Substitutions in a minibinder against FlgC

The target was the flagellar basal-body rod protein FlgC from Alphaproteobacteria.

Target sequence: MDLDRALNVSAAGMAAQSARLRVVAENLANRDSTGTTPGADPYRRKTLTFERTLDRATGVETVRAGRTGTAPGEFPEHYDPHHPAADARGYVRTPNVDSLIEVMDMREAQRSYSANLSVLETTRGMLMRTIEALRS

Starting minibinder: DEEELEAALEIFVEANDDAGLRAIAKYMRRNMPPETALRILRTVLRKAGREDLYEEQVEAFREAR

Predicted starting complex, target first:
Amino acid sequence: MDLDRALNVSAAGMAAQSARLRVVAENLANRDSTGTTPGADPYRRKTLTFERTLDRATGVETVRAGRTGTAPGEFPEHYDPHHPAADARGYVRTPNVDSLIEVMDMREAQRSYSANLSVLETTRGMLMRTIEALRS
Amino acid sequence: DEEELEAALEIFVEANDDAGLRAIAKYMRRNMPPETALRILRTVLRKAGREDLYEEQVEAFREAR
């Protein structure tokens, strides 16, 4: 009974945290990605939405990754008039990515992934012991 | 740090998330010495049987010079 629920929840959790980790990795990879023409916008921090899915047959609700979005708000600026992306004032806009926040999110996604994997492995072990008991 | 990057790569390998692998590799290419980055990538990708992705990254590092 609960083995199917545990497998579904843990597998969905692993997929969701892997998707979260990918968004964090993309933000970190682009933390210094300015525009290439005068006044061009830099890379904008990506966000991930989550969607709830209800299985009416079991009543189990899982959460999975939905759409990738972007974080709203102004870009930081600094004065660098020789930069290819400098505007007419000599200012360069840089990504709205904070590396410390992204590293913290990376660690949390890794922890959550590992917790879900542990649940999945435990559930599989319980299933195998049940099958072996029925064969005896 | 290097241990966290290796752990992220291993998760992406387990998830078959090549886009995540490429994003981490891009971060490494921009933020650490090439020999260190390629050593970590080779270790993870060879263990996973993904020599194809490792060769792709070797080429990307060469082109970035």
């Amino acid at each position: 009974m609960d083995l199917d629920r545990a497998l579904n929840v843990s597998a969905a959790g692993m997929a969701a945290q892997s998707a979260r980790l990918r968004v964090v990795a993309e933000n970190l990879a682009n933390r210094d990605s300015t525009g290439t023409t005068p006044g061009a916008d830099p890379y904008r921090r990506k966000t991930l939405t989550f969607e709830r899915t209800l299985d009416r047959a079991t009543g189990v609700e899982t959460v999975r990754a939905g759409r990738t979005g972007t974080a709203p708000g102004e870009f930081p600026e600094h004065y660098d008039p020789h930069h290819p992306a400098a505007d007419a004032r000599g200012y360069v806009r840089t990504p709205n990515v904070d590396s410390l926040i992204e590293v913290m999110d990376m660690r949390e996604a890794q922890r959550s992934y590992s917790a879900n994997l542990s649940v999945l492995e435990t559930t599989r072990g319980m299933l195998m012991r049940t099958i072996e008991a029925l064969r005896s | 740090d290097e241990e966290e990057l290796e752990a992220a790569l291993e998760i992406f390998v387990e998830a078959n998330d090549d886009a995540g692998l490429r994003a981490i590799a891009k971060y490494m290419r921009r933020n650490m010495p090439p020999e260190t980055a390629l050593r970590i990538l080779r270790t993870v990708l060879r263990k996973a049987g993904r020599e194809d992705l490792y060769e792709e990254q070797v080429e990307a590092f060469r082109e970035a010079r």

All structures and outcomes here came from computational prediction, and none was measured in an experiment.

The first step, I24V in the binder's second helix, scored far below the starting design. I24 had rested against target A25, and with valine the binder could not be placed confidently. An alanine projects very little from its helix, so the binder may have needed the extra reach of isoleucine to meet it. The starting design remained the running best.

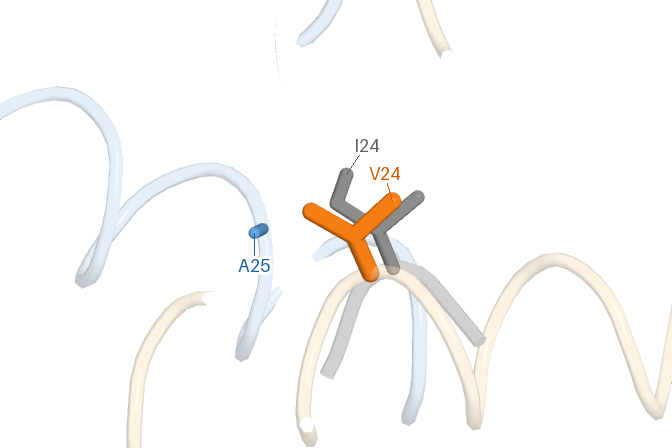
I24V beside target A25, with the old side chain in gray, the new one in orange and target residues in blue. In every panel, a dashed line is a polar contact in that particular model; a bond that most other predictions lack is treated as absent in the text.

N31H, farther along the same helix, ranked lower than the running best. Asparagine had formed a hydrogen bond with R31 in a target loop. Histidine kept that bond, lay against the arginine and also bonded to target D32. These added contacts did not explain the decline, and N31 stayed.

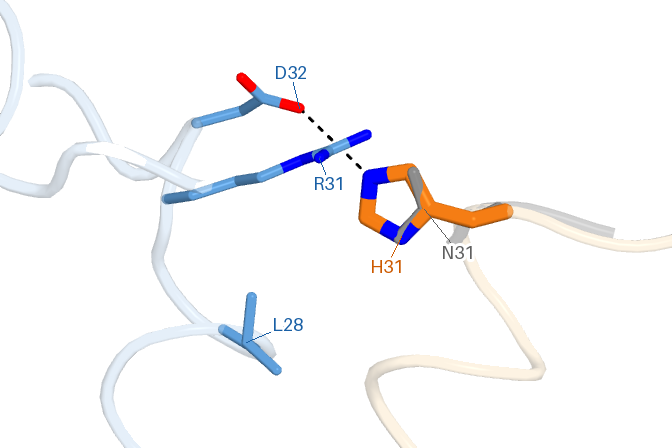
N31H with target L28, R31 and D32.

In the binder's first helix, E14I was predicted to be harmful. Glutamate had lain against target Y113, whereas isoleucine only grazed it. The shorter, branched side chain probably reached the ring less well despite being more hydrophobic, and the substitution was dropped.

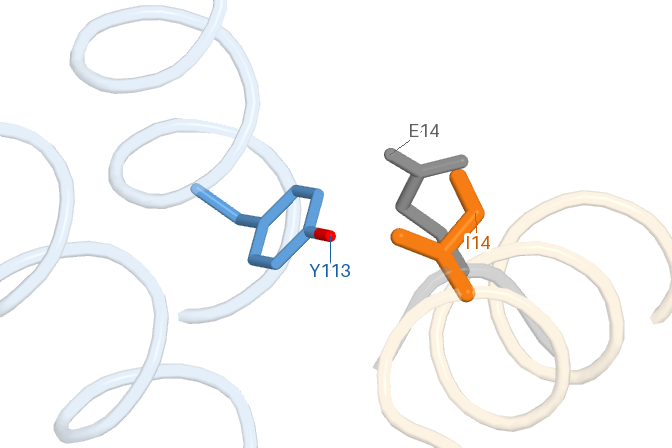
E14I next to target Y113.

D17A, in the loop between the binder's first two helices, was predicted to be strongly deleterious. Aspartate had sat against target R22 and formed a salt bridge with it, while the alanine variant gave no reliable complex. Removing the arginine's negatively charged partner was the likely cause, although aspartate may also have helped shape the loop. D17 was retained.

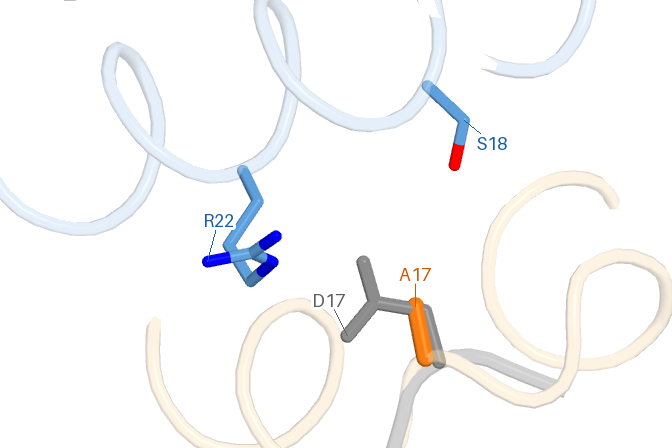
D17A overlaid on the earlier design's pose, with target S18 and R22.

I11Y ranked far lower than the running best. From the first helix, I11 had nestled among target L21, Q110 and Y113, but with tyrosine the binder's placement became uncertain. A site that accommodated a compact aliphatic group plausibly had no room for a long, rigid ring with a polar tip. Isoleucine stayed.

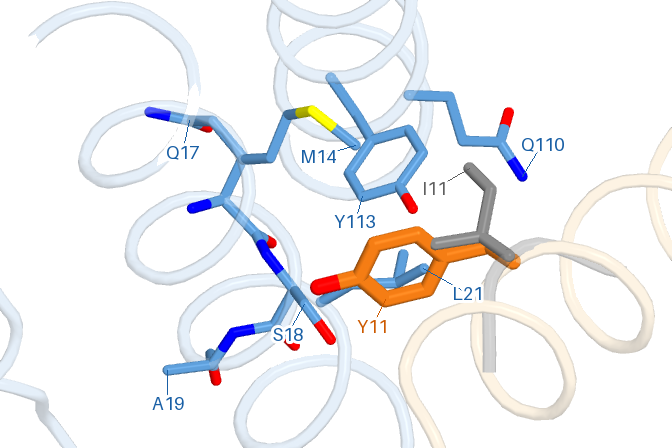
I11Y superimposed on the earlier design's pose, with target residues including L21, Q110 and Y113.

A7G, also in the first helix, scored above the starting design and became the running best. Both alanine and glycine only brushed target Q110. Elsewhere, binder A8 came into contact with target L21, and binder R30 lost its hydrogen bond to target S33. Glycine usually destabilizes a helix, but removing the methyl group may have let this one settle differently against the target.

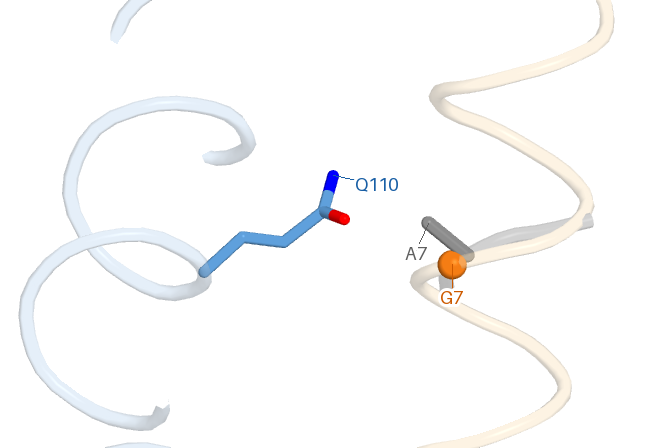
A7G beside target Q110.

Made on the design carrying G7, E14W was predicted to bind much worse. Binder E14 now only skimmed target M14, Y113 and L117, and tryptophan did no more than skim the latter two. Binder R30 also lost its hydrogen bond to the backbone of target A29. As with isoleucine, a hydrophobic replacement seemed to give up a polar residue without gaining close packing, so E14 was kept.

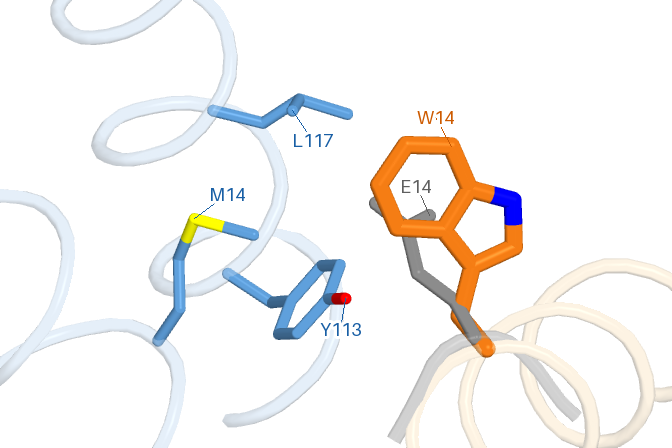
E14W with target M14, Y113 and L117.

Y27E in the second helix scored far below the running best and was discarded. The tyrosine had leaned on target L28, and the glutamate variant had no dependable docking arrangement. A charged carboxylate was presumably a poor substitute for an aromatic ring beside a leucine.

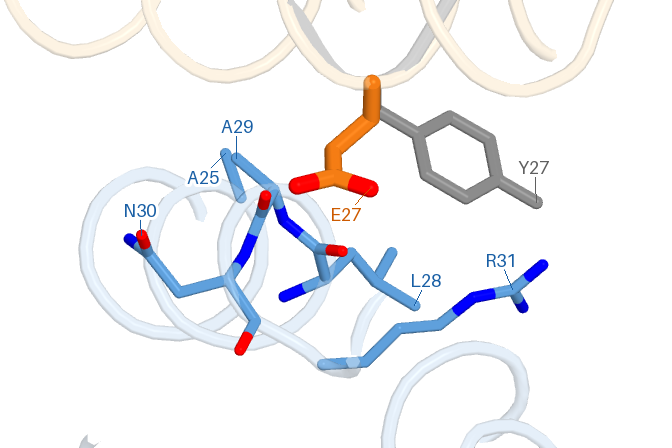
Y27E laid onto the earlier design's pose, with target A25, L28, A29, N30 and R31.

A19M was predicted to be neutral. At this position early in the second helix, alanine and methionine alike made only glancing contact with target R22. The longer side chain apparently found nothing useful to engage, and the running best kept alanine.

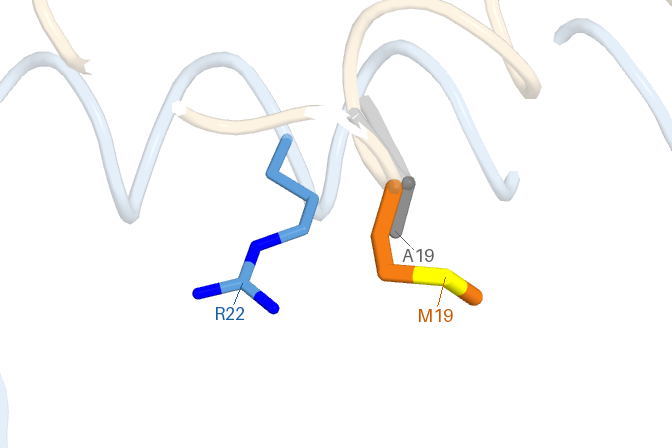
A19M near target R22.

Y27V ranked far lower than the running best. Valine preserved the contact with target L28 and also met target A29, so the contacts alone did not account for the loss. Taken with Y27E, this suggested that the position needed the size or flat ring of tyrosine, which neither replacement offered. Y27 remained.

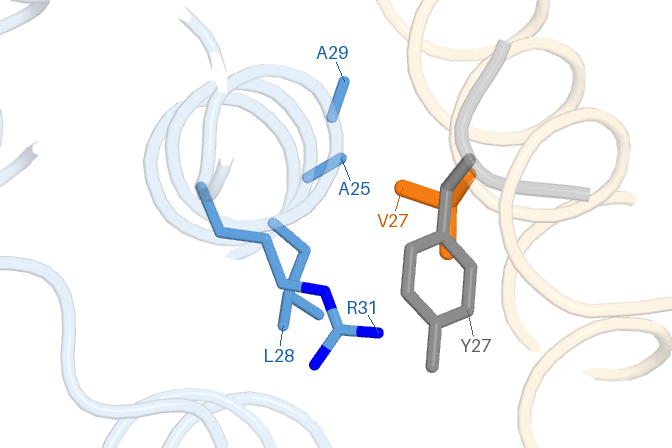
Y27V with target A25, L28, A29 and R31.

Back in the first helix, F12Y was predicted to be very harmful. Phenylalanine had fitted against target L21, R22 and A25, and adding a hydroxyl left the binder without a trustworthy placement. The ring's tip may have occupied a tight, nonpolar spot where an oxygen was hard to accommodate. The substitution was not kept.

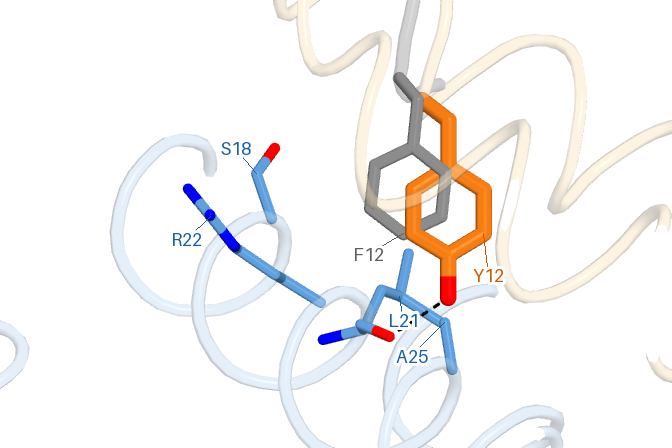
F12Y with target S18, L21, R22 and A25.

A8M scored about level with the running best. Alanine in the first helix had touched target L21, while methionine extended to target V24, A25 and M106 as well. Binder E4 also gained contact with target M106. There was evidently room for a larger side chain, but the broader contact brought no predicted advantage, and A8 stayed.

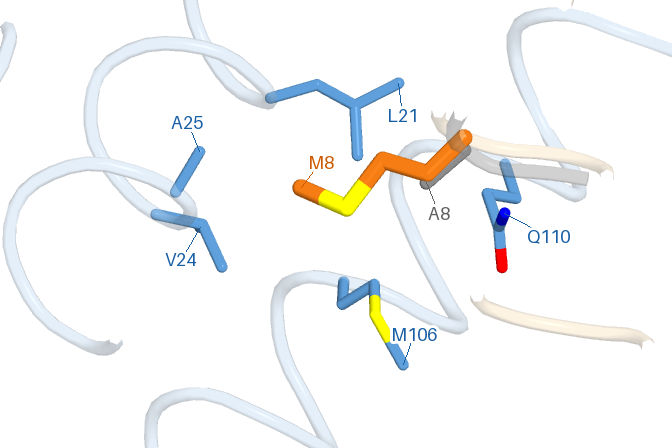
A8M among target L21, V24, A25, M106 and Q110.

With G20F, the design was predicted to bind far worse. This glycine in the second helix had lain just within reach of target R22 and A25, and phenylalanine yielded no convincing complex. Glycine probably allowed the binder and target helices to approach closely, leaving too little space for a ring. G20 was retained.

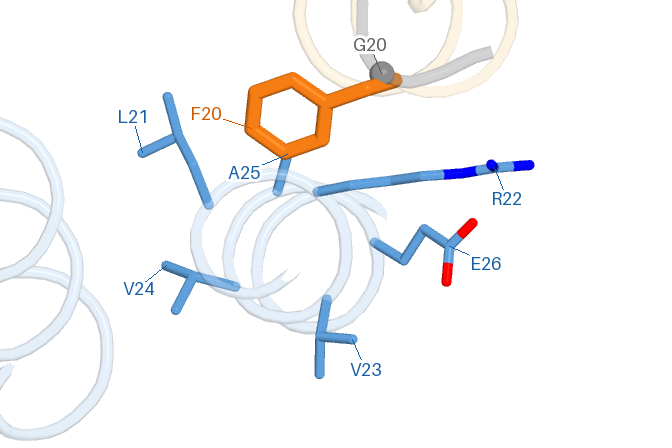
G20F overlaid on the earlier design's pose, with target L21 through E26.

G7F was predicted to be harmless, ranking about the same as the running best. Phenylalanine pressed against target Q110, which glycine had hardly reached, but binder A8 lost its contact with target L21. The two changes may have offset each other. Glycine stayed, although the result showed that a small residue was not essential at position 7.

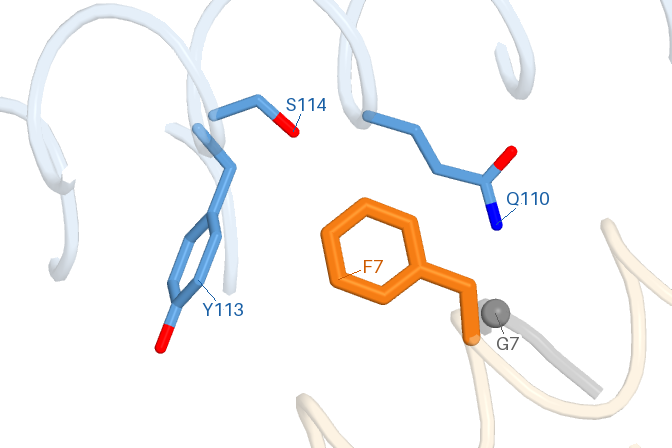
G7F with target Q110, Y113 and S114.

F12I scored far below the running best. Isoleucine still met target L21 and R22 but no longer reached target A25, and binder A8 shifted from target L21 to M106. Together with F12Y, this pointed to a site suited to both the length and the wholly nonpolar ring of phenylalanine, which was kept.

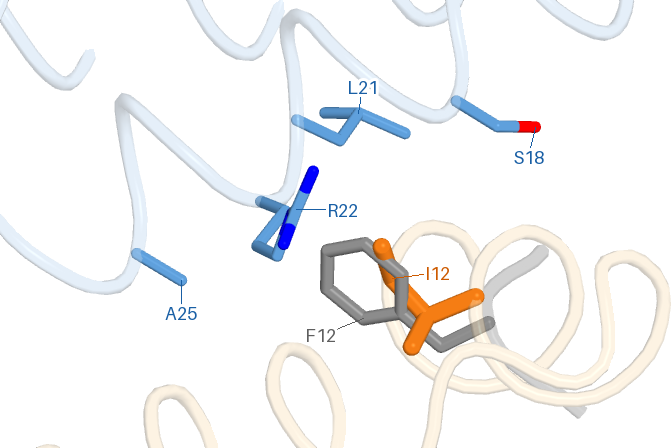
F12I with target S18, L21, R22 and A25.

A15H, near the end of the first helix, was predicted to be beneficial and joined A7G in the running best. Alanine had only grazed target S18. Histidine settled against target M14, S18 and Y113 and formed a hydrogen bond with that tyrosine. Filling this partly polar site seemed to outweigh the loss of hydrogen bonds from binder K26 to target N30 and from binder R30 to the backbone of target A29.

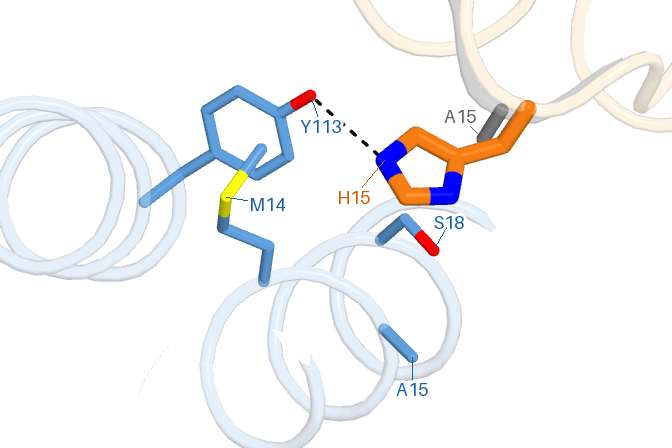
Binder substitution A15H with the target's M14, A15, S18 and Y113.

A23E in the second helix ranked lower than the new running best. Alanine had rested on target A25. Glutamate also reached target E26 and A29, and binder R30 regained its bond to the backbone of target A29. However, the new carboxylate sat close to that of target E26, and repulsion probably outweighed the gains. A23 stayed.

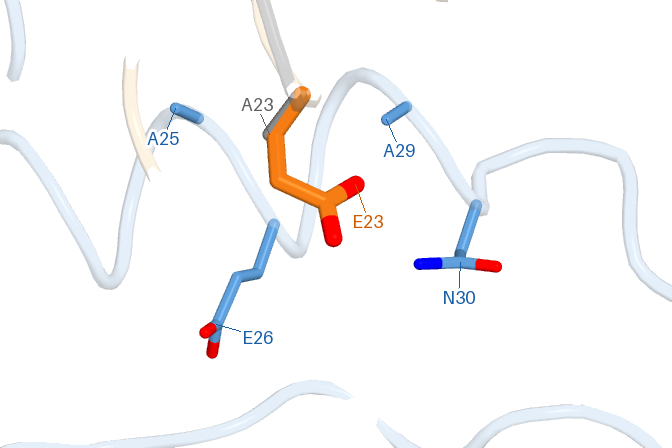
A23E with target A25, E26, A29 and N30.

E4L, early in the first helix, scored above the running best and was carried forward. Glutamate had lain against target R107 and formed a salt bridge with it. Leucine gave up that bridge but kept the packing, added target M106 and preserved the backbone hydrogen bond to target Q110. Meanwhile, binder D1 took over the salt bridge with R107. The benefit likely came from gaining hydrophobic contact while the arginine still had an acidic partner.

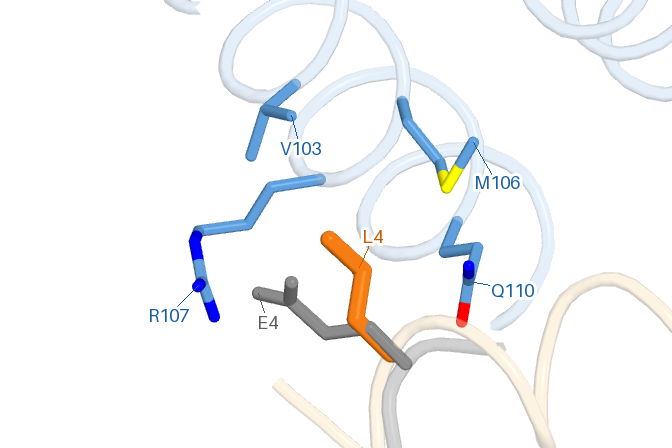
E4L with target V103, M106, R107 and Q110.

At the neighboring position, L5D was predicted to be neutral. Leucine and aspartate each made only marginal contact with target M106, suggesting that this side chain was too peripheral for its chemistry to matter much. The running best kept L5.

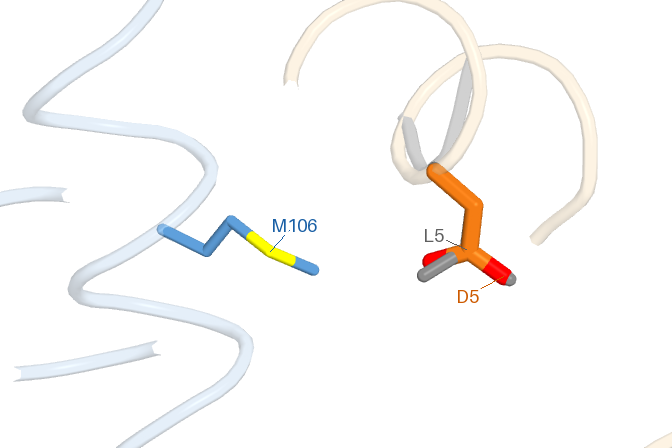
L5D near target M106.

The best design overall carried E4L/A7G/A15H. It ranked far higher than the starting design, and its interface was predicted with confidence.

Final sequence: DEELLEGALEIFVEHNDDAGLRAIAKYMRRNMPPETALRILRTVLRKAGREDLYEEQVEAFREAR

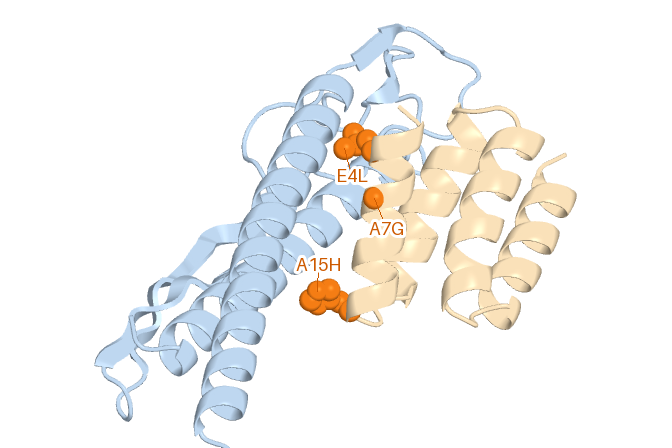
The whole final complex, with the target in pale blue, the binder in pale orange and the side chains that differ from the start as orange spheres.

Against FlgC, the predictions favored a closely fitted nonpolar center. Binder I11 met target L21, Q110 and Y113, binder F12 met target L21, R22 and A25, and binder I24 and Y27 met target A25 and L28, respectively. Every replacement tried at these positions was predicted to be very harmful, even the conservative I24V and F12Y, so shape appeared to matter as much as hydrophobicity.

Around that center, they favored acidic partners for the target's arginines, with binder D17 at R22 and binder D1 at R107, although D1 was never varied. They also favored leucine at binder position 4 against target M106, and histidine at position 15, where it could both pack and hydrogen bond with target Y113. Glycine ranked above alanine at position 7, with phenylalanine about equal to glycine, while positions 5, 8 and 19 tolerated the substitutions tried.

The predictions disfavored bulk at binder G20, a negative charge at position 23 beside target E26, hydrophobic replacements for binder E14, and histidine in place of binder N31. Extra contacts alone were a poor guide, since N31H, A8M and A23E all added some without ranking higher.